Biochemist: The target is a DUF1841 family protein from Thermoanaerobacterales: MSNKYLRKSLLQVINNQIRNNDPPCTKQTFERLVKTSYPQKRAKEMIAAVLIEEMFYIMKQNKPFDEESFCKKLNDLG

The starting antibody Fv, with heavy (HC) and light (LC) chains each numbered sequentially, is: VH: QVQLQESGPGLVAPSQSLSITCTVSGFKALLSQDNWVRQPPGKGLEWLGMIDTTGDEYYNSALKSRLSISKDNSKSQVFLKMNSLHTDDTARYYCARALLGVLNYWGQGTTLTVSS VL: DIVLTQSPASLSASVGETVTITCRASGNIDNYLAWYQQKQGKSPQLLVYSASNLADGVPSRFSGSGSGTQYSLKINSLQPEDFGSYYCQHNYDPELTFGGGTKLEIK

Predicted structure:
Amino acid sequence: MSNKYLRKSLLQVINNQIRNNDPPCTKQTFERLVKTSYPQKRAKEMIAAVLIEEMFYIMKQNKPFDEESFCKKLNDLG
Amino acid sequence: QVQLQESGPGLVAPSQSLSITCTVSGFKALLSQDNWVRQPPGKGLEWLGMIDTTGDEYYNSALKSRLSISKDNSKSQVFLKMNSLHTDDTARYYCARALLGVLNYWGQGTTLTVSS
Amino acid sequence: DIVLTQSPASLSASVGETVTITCRASGNIDNYLAWYQQKQGKSPQLLVYSASNLADGVPSRFSGSGSGTQYSLKINSLQPEDFGSYYCQHNYDPELTFGGGTKLEIK
Repeated sequence: MSNKYLRKSLLQVINNQIRNNDPPCTKQTFERLVKTSYPQKRAKEMIAAVLIEEMFYIMKQNKPFDEESFCKKLNDLG
Repeated sequence: QVQLQESGPGLVAPSQSLSITCTVSGFKALLSQDNWVRQPPGKGLEWLGMIDTTGDEYYNSALKSRLSISKDNSKSQVFLKMNSLHTDDTARYYCARALLGVLNYWGQGTTLTVSS
Repeated sequence: DIVLTQSPASLSASVGETVTITCRASGNIDNYLAWYQQKQGKSPQLLVYSASNLADGVPSRFSGSGSGTQYSLKINSLQPEDFGSYYCQHNYDPELTFGGGTKLEIK
């Protein structure tokens, strides 16, 4: 799941989440990862990988996006 | 439950323009692509283009000069415009929502006939 | 542009038979391939994504396989509801083109 056109769009989604503080856990995780010495680009890629996992789960289970699951996985990063 | 509903003119004369609306309801995904696909009578599926959550647009390169896809997020609508219609454009037009480029959800389609 | 060639274009088979439909890509698509079923007069429905993962609710008699440029959809023990048309589609790049389709008819 790493083709170029999806990667660009995923990173833009992450940028929008950070800018809008929605969900709040994305900005909180980004700031925590950068504070613990990850480069900003790497921190966003780590967050995007969790989003891809959640999207794949939606496809596999035919269920809506689960923000609680996403935020729990983000809390485990770093 | 994502649901998609197409609404269009049904019959259009050659050389005119097509406008079709897709109304989307149900759960939101953080990243999705809303696609237009057509199927001429008795023939296969032809992908026309898509617009994603971030507003990026992608088109079938053979038809790109005649196509425009746009959206209105406040109304949960996606629009297809096709200019300079030919009788070959007679088809059933579907909207479909993709997750990670896979077309998970399809509308019922709306038929366009291009005839004088 | 990636071109997908499906074969056969049409196929007649009896209930209970096993059939295989193939999709060949003009270049490597790295398992970014989906299969759709379309019954007469209905919208297409997703069967398989990422070459081999069954979509929710799809019976286990369906299976997808392949890699690189060669992909297959196999239907074991055909049921009456399996007759219709089948399409492959890649999502390797943004032009999400379809194969030409395979019409599966009852013999």

Structural biologist: Structures and outcomes here are computed rather than measured, with binding judged from predicted interfaces.

Biochemist: The first candidate combines HC L30T in CDR-H1 with HC T54S and Y58F in CDR-H2. What do the original residues touch?

Structural biologist: HC L30 rests against target L51 and F65, HC T54 against target Q12, and HC Y58 against target Y5. The combination is predicted to be strongly deleterious. No reliable pose emerges, so the blame cannot be apportioned, and the starting design remains the template.

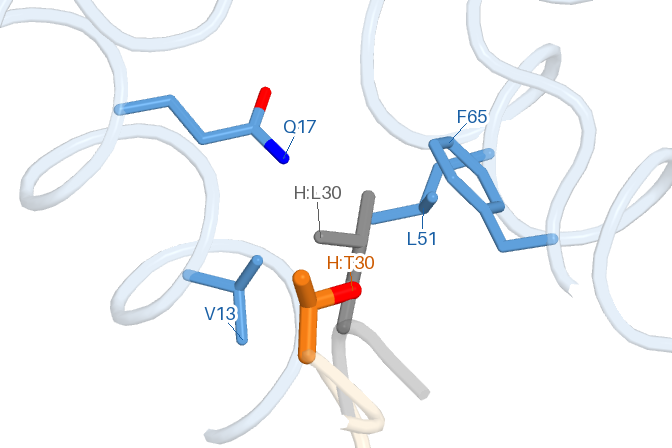
HC L30T with target V13, Q17, L51 and F65, showing the old side chain in gray, the new in orange and the target in blue. Only one of the repeated predictions is pictured each time, with dashes for its possible hydrogen bonds; the text goes by what most predictions agree on, which may be fewer bonds.

Biochemist: What about HC V102L and Y105T in CDR-H3, with LC Y32V in CDR-L1?

Structural biologist: HC V102 contacts target M59, and HC Y105 hydrogen-bonds to target N62. LC Y32 lies against target M1 and N3 and bonds to the S2 backbone. By the model, this candidate is far less likely to bind. Its placement is uncertain, though removing both tyrosines plausibly costs packing and hydrogen bonds.

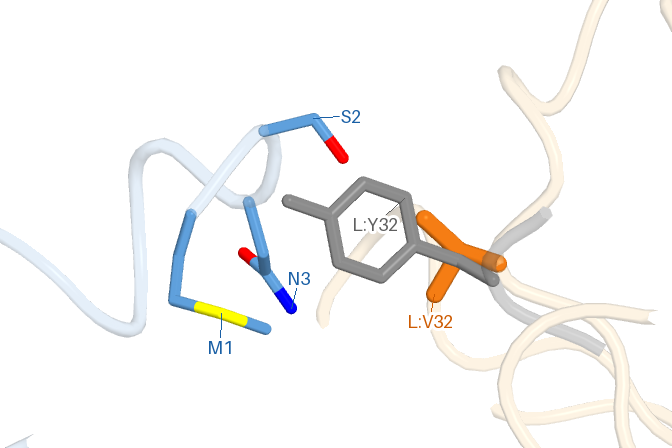
LC Y32V with target M1, S2 and N3.

Biochemist: And HC L30D alone, replacing the leucine against target L51 and F65?

Structural biologist: That is predicted to be deleterious. The pose shifts, the aspartate only grazes target V13, and HC L31 leaves target S9 and L10. A carboxylate probably suits this hydrophobic patch poorly.

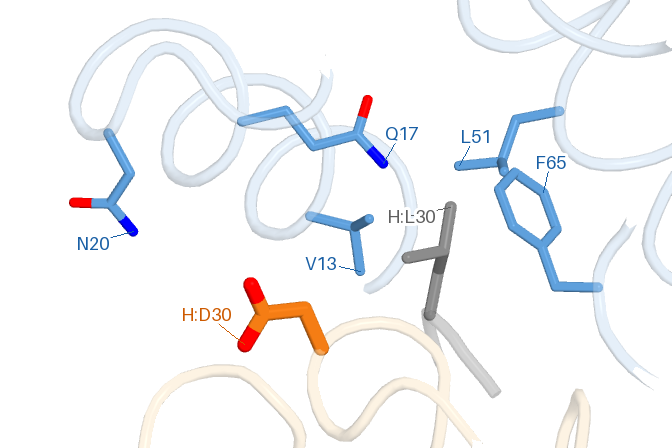
HC L30D with target V13, Q17, N20, L51 and F65.

Biochemist: Next door is HC A29Y. What does the alanine do?

Structural biologist: It just brushes target M55. The mutation is predicted to be beneficial, and this candidate becomes the template. The tyrosine lies against target D22, P23, F65 and E67, hydrogen-bonding to D22 and, through its backbone, to Q17. The ring seems to cover surface that alanine cannot reach. HC K28 also gains a salt bridge to target D22.

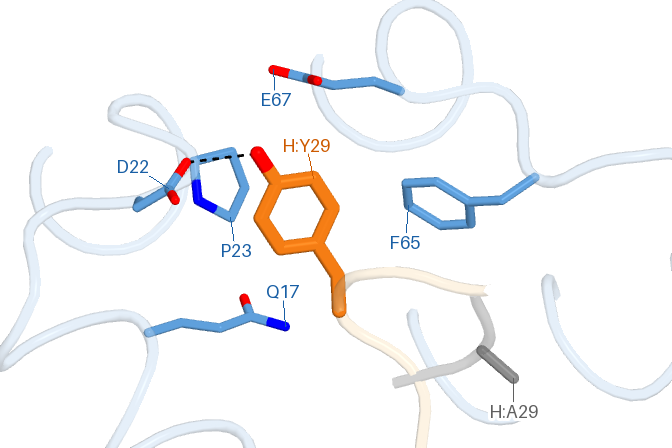
HC A29Y with target Q17, D22, P23, F65 and E67, the old binder laid onto the new pose.

Biochemist: How does LC Y32W fare alongside LC P94V in CDR-L3?

Structural biologist: In this template LC Y32 contacts target M1 and S2, and LC P94 contacts target M1 and Y5. The pair makes binding less likely, by the model. Tryptophan reaches target M1, N3 and L6, while valine keeps only Y5. Either mutation could be responsible.

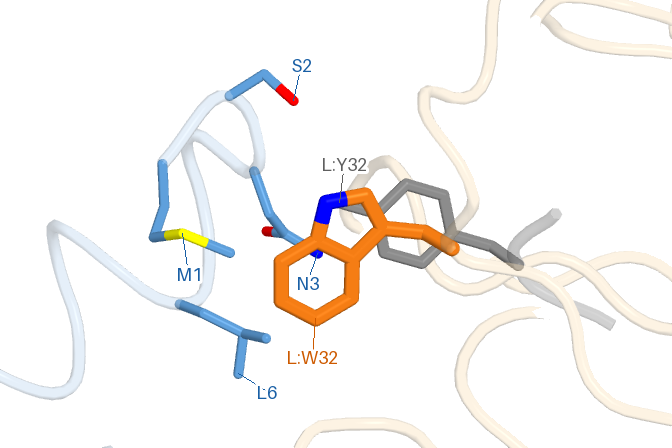
LC Y32W with target M1, S2, N3 and L6.

Biochemist: HC V102I adds one carbon to the valine beside target M59. What happens?

Structural biologist: The prediction is deleterious. Isoleucine still meets target M59, so its own contacts offer no explanation. Farther away, HC K28 loses its salt bridge and HC Y29 its bond to target Q17.

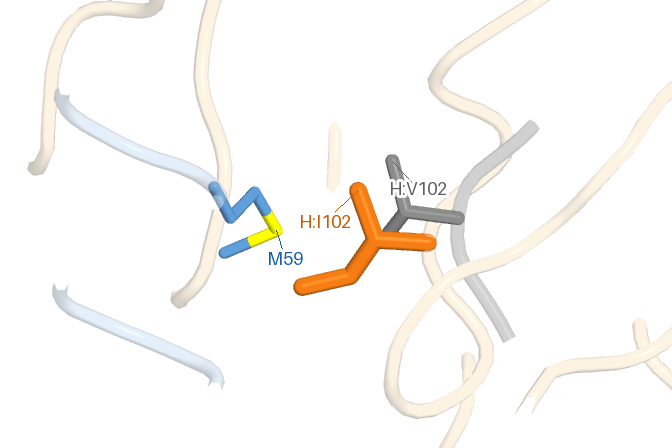
HC V102I with target M59.

Biochemist: Now HC Y29D, replacing the tyrosine that spans target D22, P23, F65 and E67 and bonds to Q17?

Structural biologist: By the model, binding becomes far less likely, with no dependable pose. I infer that losing the ring hurts, and that a negative charge near target D22 and E67 adds repulsion.

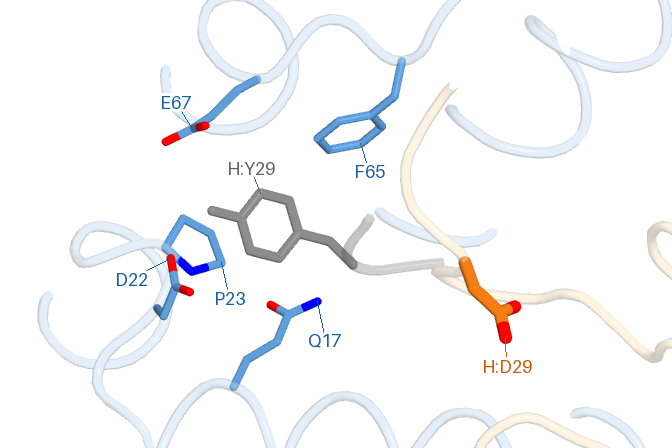
HC Y29D laid onto the earlier design's pose, with target Q17, D22, P23, F65 and E67.

Biochemist: What of LC Y32S, at the ring touching target M1 and S2?

Structural biologist: It is predicted to be deleterious. Serine hardly reaches target M1. It offers a hydroxyl but is probably too short to cover the target's N-terminal residues.

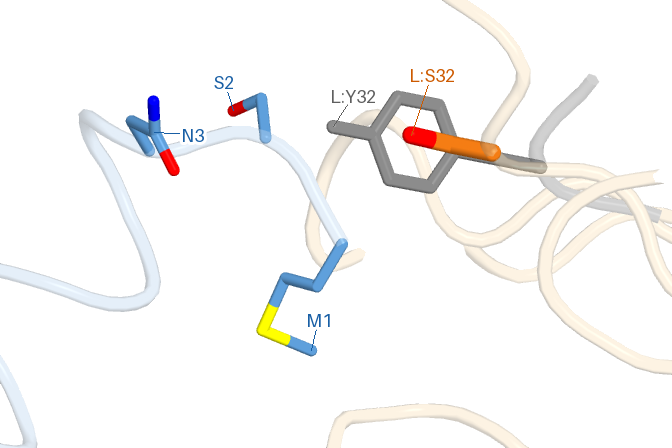
LC Y32S with target M1, S2 and N3.

Biochemist: Another candidate joins HC L30D with HC L99K and N104T in CDR-H3. Where do those sit?

Structural biologist: HC L30 now contacts target M55, I58 and F65, HC L99 contacts target I58 and M59, and HC N104 touches target M59. Together the mutations are predicted to be strongly deleterious, and the complex cannot be modelled confidently. Charges against this hydrophobic face are a likely cause. HC L30D is unfavorable alone in the starting design, but the others are not isolated.

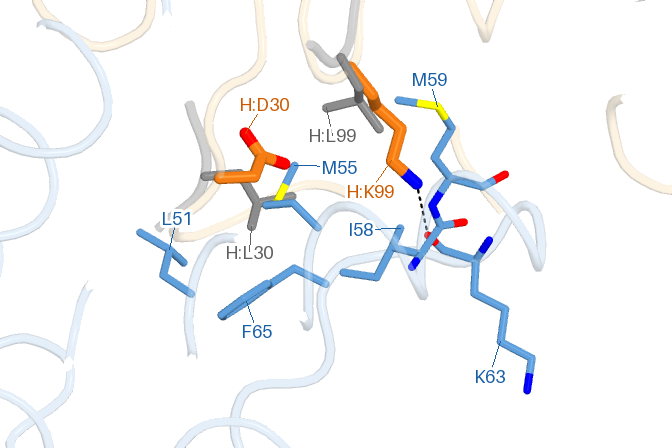
HC L99K and L30D with target L51, M55, I58, M59, K63 and F65.

Biochemist: And HC Y29P, again at the tyrosine linking target Q17 with the surface around D22 and F65?

Structural biologist: This candidate is much less likely to bind, by the model, and lacks a trustworthy pose. Proline removes both the aromatic ring and the backbone NH, and may also distort CDR-H1.

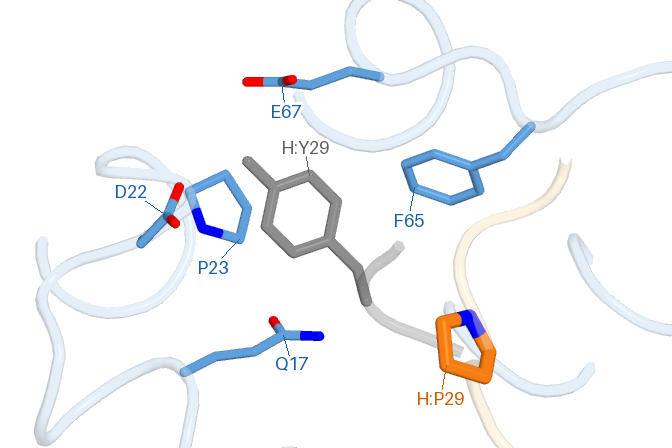
HC Y29P laid onto the earlier design's pose, with target Q17, D22, P23, F65 and E67.

Biochemist: HC K28 forms that salt bridge with target D22. What does HC K28Y do?

Structural biologist: The predicted effect is strongly deleterious, and no convincing pose is found. Tyrosine cannot supply the positive charge, though its bulk might equally disturb the loop.

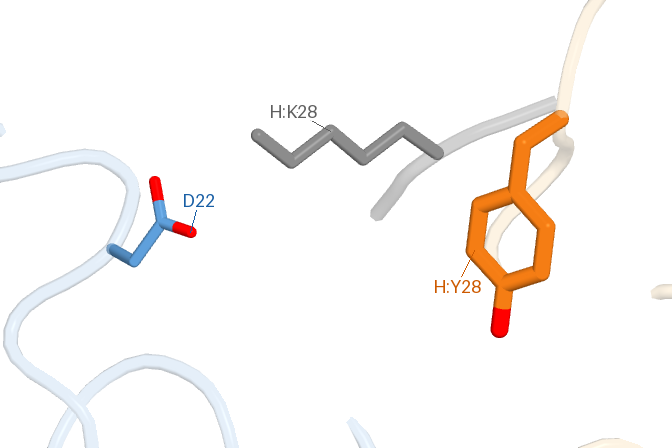
HC K28Y laid onto the earlier design's pose, with target D22.

Biochemist: Back in CDR-H3, what about HC G101L?

Structural biologist: The glycine makes only glancing contact with target M1. Leucine is predicted to be beneficial and enters the template. It settles against target Y5 and L6, probably burying hydrophobic helix surface that glycine leaves uncovered. Meanwhile HC Y29 moves toward target I58, and the bond to target Q17 and the HC K28 salt bridge disappear. Those same losses accompany several deleterious candidates, so they are unlikely to decide the outcome alone.

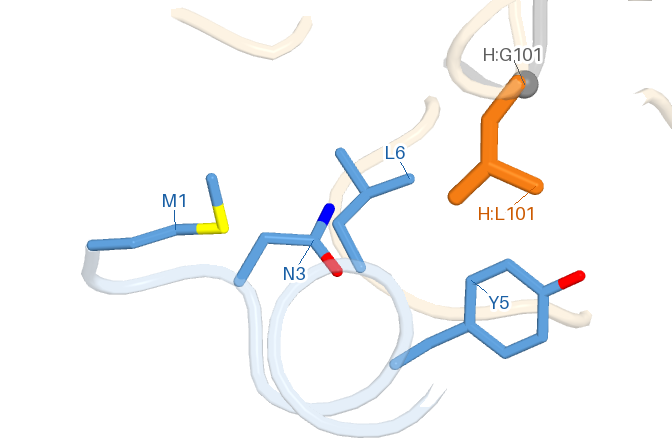
HC G101L with target M1, N3, Y5 and L6.

Biochemist: Then HC Q33W in CDR-H1, with LC Y92Q in CDR-L3?

Structural biologist: HC Q33 touches target Y5, and the LC Y92 backbone bonds to target N3. The model makes this pair less likely to bind. Glutamine keeps the backbone bond, and tryptophan contacts target Y5 and L6, hydrogen-bonding to Y5. However, HC L101 loses target L6, so the two large side chains may compete. The glutamine could also contribute.

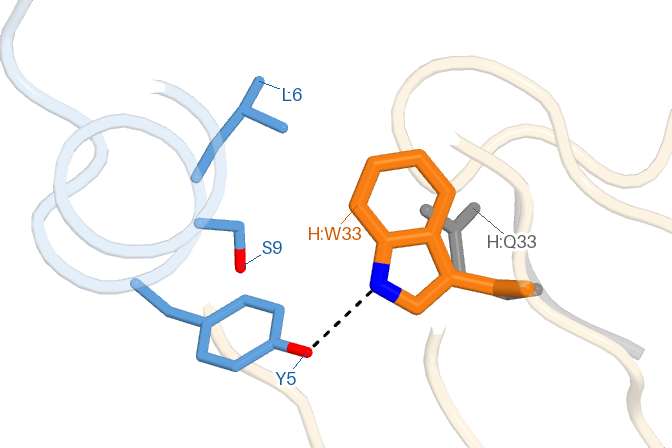
HC Q33W with target Y5, L6 and S9.

Biochemist: What follows from LC A55L and D56T in CDR-L2, plus LC E95L in CDR-L3?

Structural biologist: LC A55 and E95 have no consistent target contact, and LC D56 only skims target K60 and N62. The trio is predicted to be beneficial and is carried forward. LC L55 leans on target K60, LC T56 hydrogen-bonds to that residue's backbone, and LC L95 still makes no steady contact. A closer fit at the helix end may explain the gain, but no single mutation can be credited.

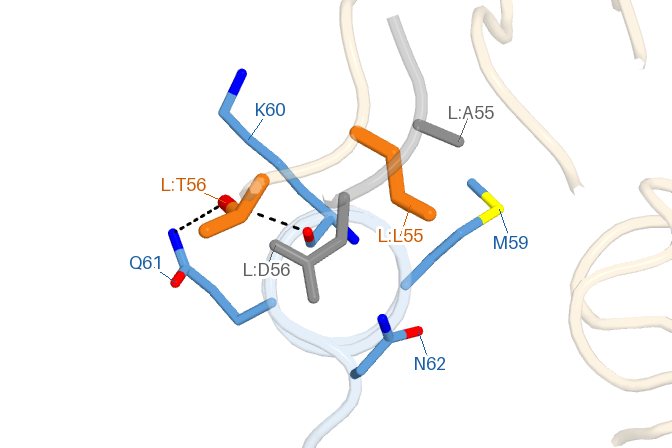
LC D56T and A55L with target M59, K60, Q61 and N62.

Biochemist: How about HC F27I in CDR-H1 with LC N91S in CDR-L3?

Structural biologist: HC F27 lies against target K63 and P64, while LC N91 bonds through its backbone to target N3. Binding is far less likely, by the model. Serine preserves that bond, but isoleucine has no lasting target contact, and HC Y29 loses a bond it has acquired to the target K63 backbone. That points toward the missing ring, without isolating it.

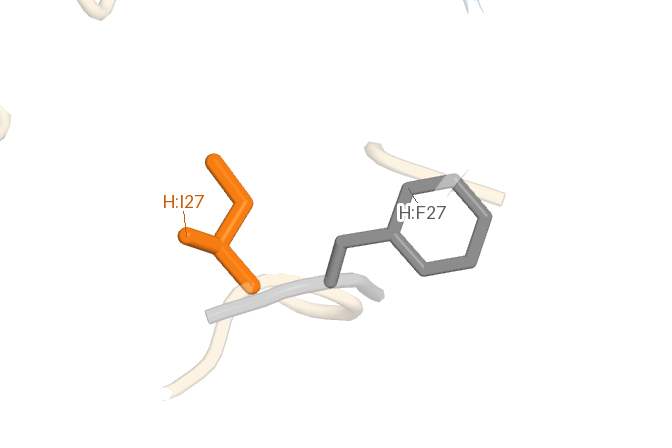
HC F27I, with the old binder laid onto the new pose and no target residue close enough to draw.

Biochemist: And HC D52P in CDR-H2, together with LC L55K?

Structural biologist: HC D52 hydrogen-bonds to target Y5, and LC L55 rests on target K60. Their replacement is predicted to be beneficial, giving a new template. Proline scarcely meets target Y5, but lysine hydrogen-bonds to target N62, and HC N104 gains bonds to target N62 and the M59 backbone. This polar network may outweigh the lost bond, although the mutations' shares are unknown.

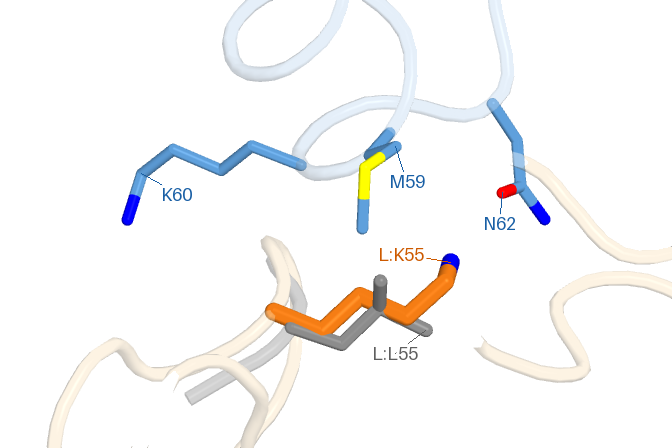
LC L55K with target M59, K60 and N62.

Biochemist: HC L100I swaps isomers in CDR-H3. What surrounds the leucine?

Structural biologist: It nestles among target L6, M55, F56 and M59. The swap is predicted to be deleterious. Isoleucine loses target M55, as does neighboring HC L99. Branching nearer the backbone probably fits this hydrophobic surface less well.

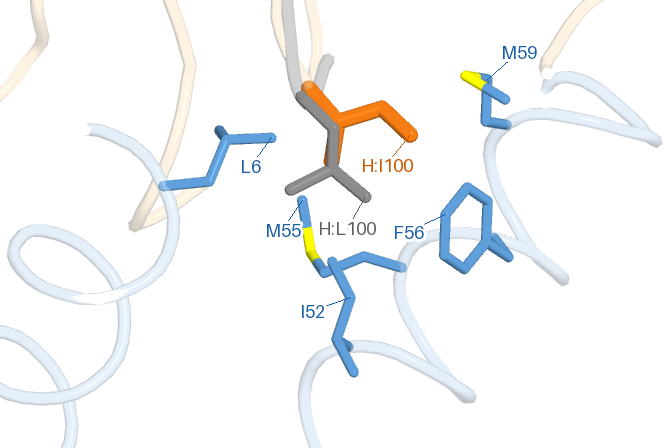
HC L100I with target L6, I52, M55, F56 and M59.

Biochemist: What about HC Y29K?

Structural biologist: The tyrosine now contacts target I58 and P64 and bonds to the K63 backbone. With lysine, the candidate is less likely to bind, by the model. It forms a salt bridge with target D22, but HC F27 comes away from target K63 and P64. The charge pair apparently cannot replace the aromatic packing.

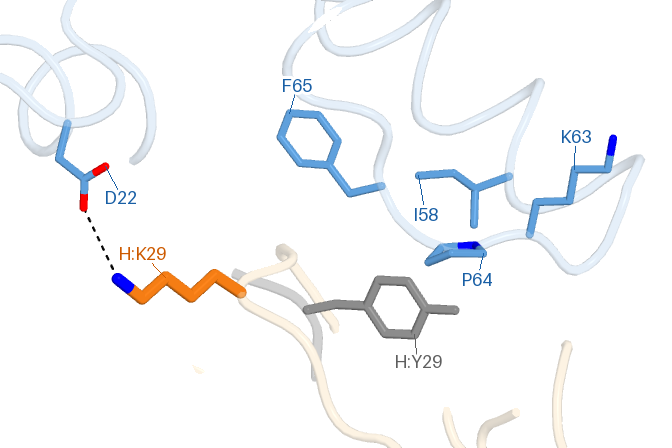
HC Y29K with target D22, I58, K63, P64 and F65.

Biochemist: Which design comes out best overall?

Structural biologist: The template carrying HC A29Y, D52P and G101L with LC A55K, D56T and E95L. By the model, it is far more likely to bind than the start, and its predicted interface is confident.

Its sequence is: VH: QVQLQESGPGLVAPSQSLSITCTVSGFKYLLSQDNWVRQPPGKGLEWLGMIPTTGDEYYNSALKSRLSISKDNSKSQVFLKMNSLHTDDTARYYCARALLLVLNYWGQGTTLTVSS VL: DIVLTQSPASLSASVGETVTITCRASGNIDNYLAWYQQKQGKSPQLLVYSASNLKTGVPSRFSGSGSGTQYSLKINSLQPEDFGSYYCQHNYDPLLTFGGGTKLEIK

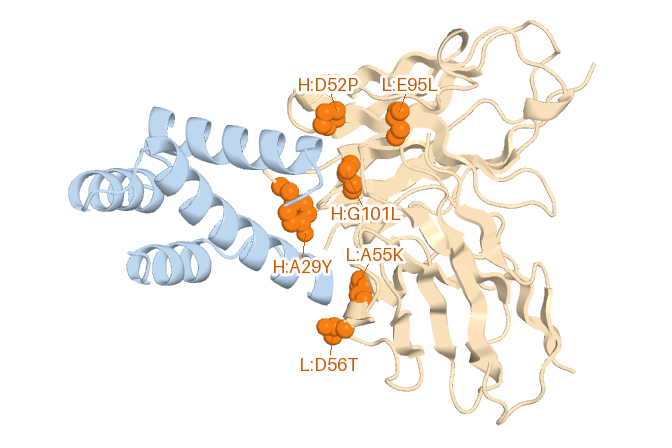
The whole final complex, with the target pale blue, the binder pale orange and side chains that differ from the start as orange spheres.

Biochemist: So what does this target want from a binder?

Structural biologist: The predictions favor a hydrophobic center, with leucines at HC 99, 100 and 101 covering target Y5, L6, M55, F56 and M59, and valine at HC 102. They favor aromatic rings at the edges: HC F27 and Y29 around target I58, K63 and P64, and LC Y32 by target S2 and N3. Hydrogen bonds from HC N104 and LC K55 and T56 to the target's M59–N62 stretch complete the favored design, though those residues are never varied alone.

The predictions argue against aspartate at HC 29 or 30, proline or lysine at HC 29, tyrosine at HC 28 and serine at LC 32. Shape appears to matter as much as hydrophobicity, since even isoleucine at HC 100 or 102 is predicted to be deleterious.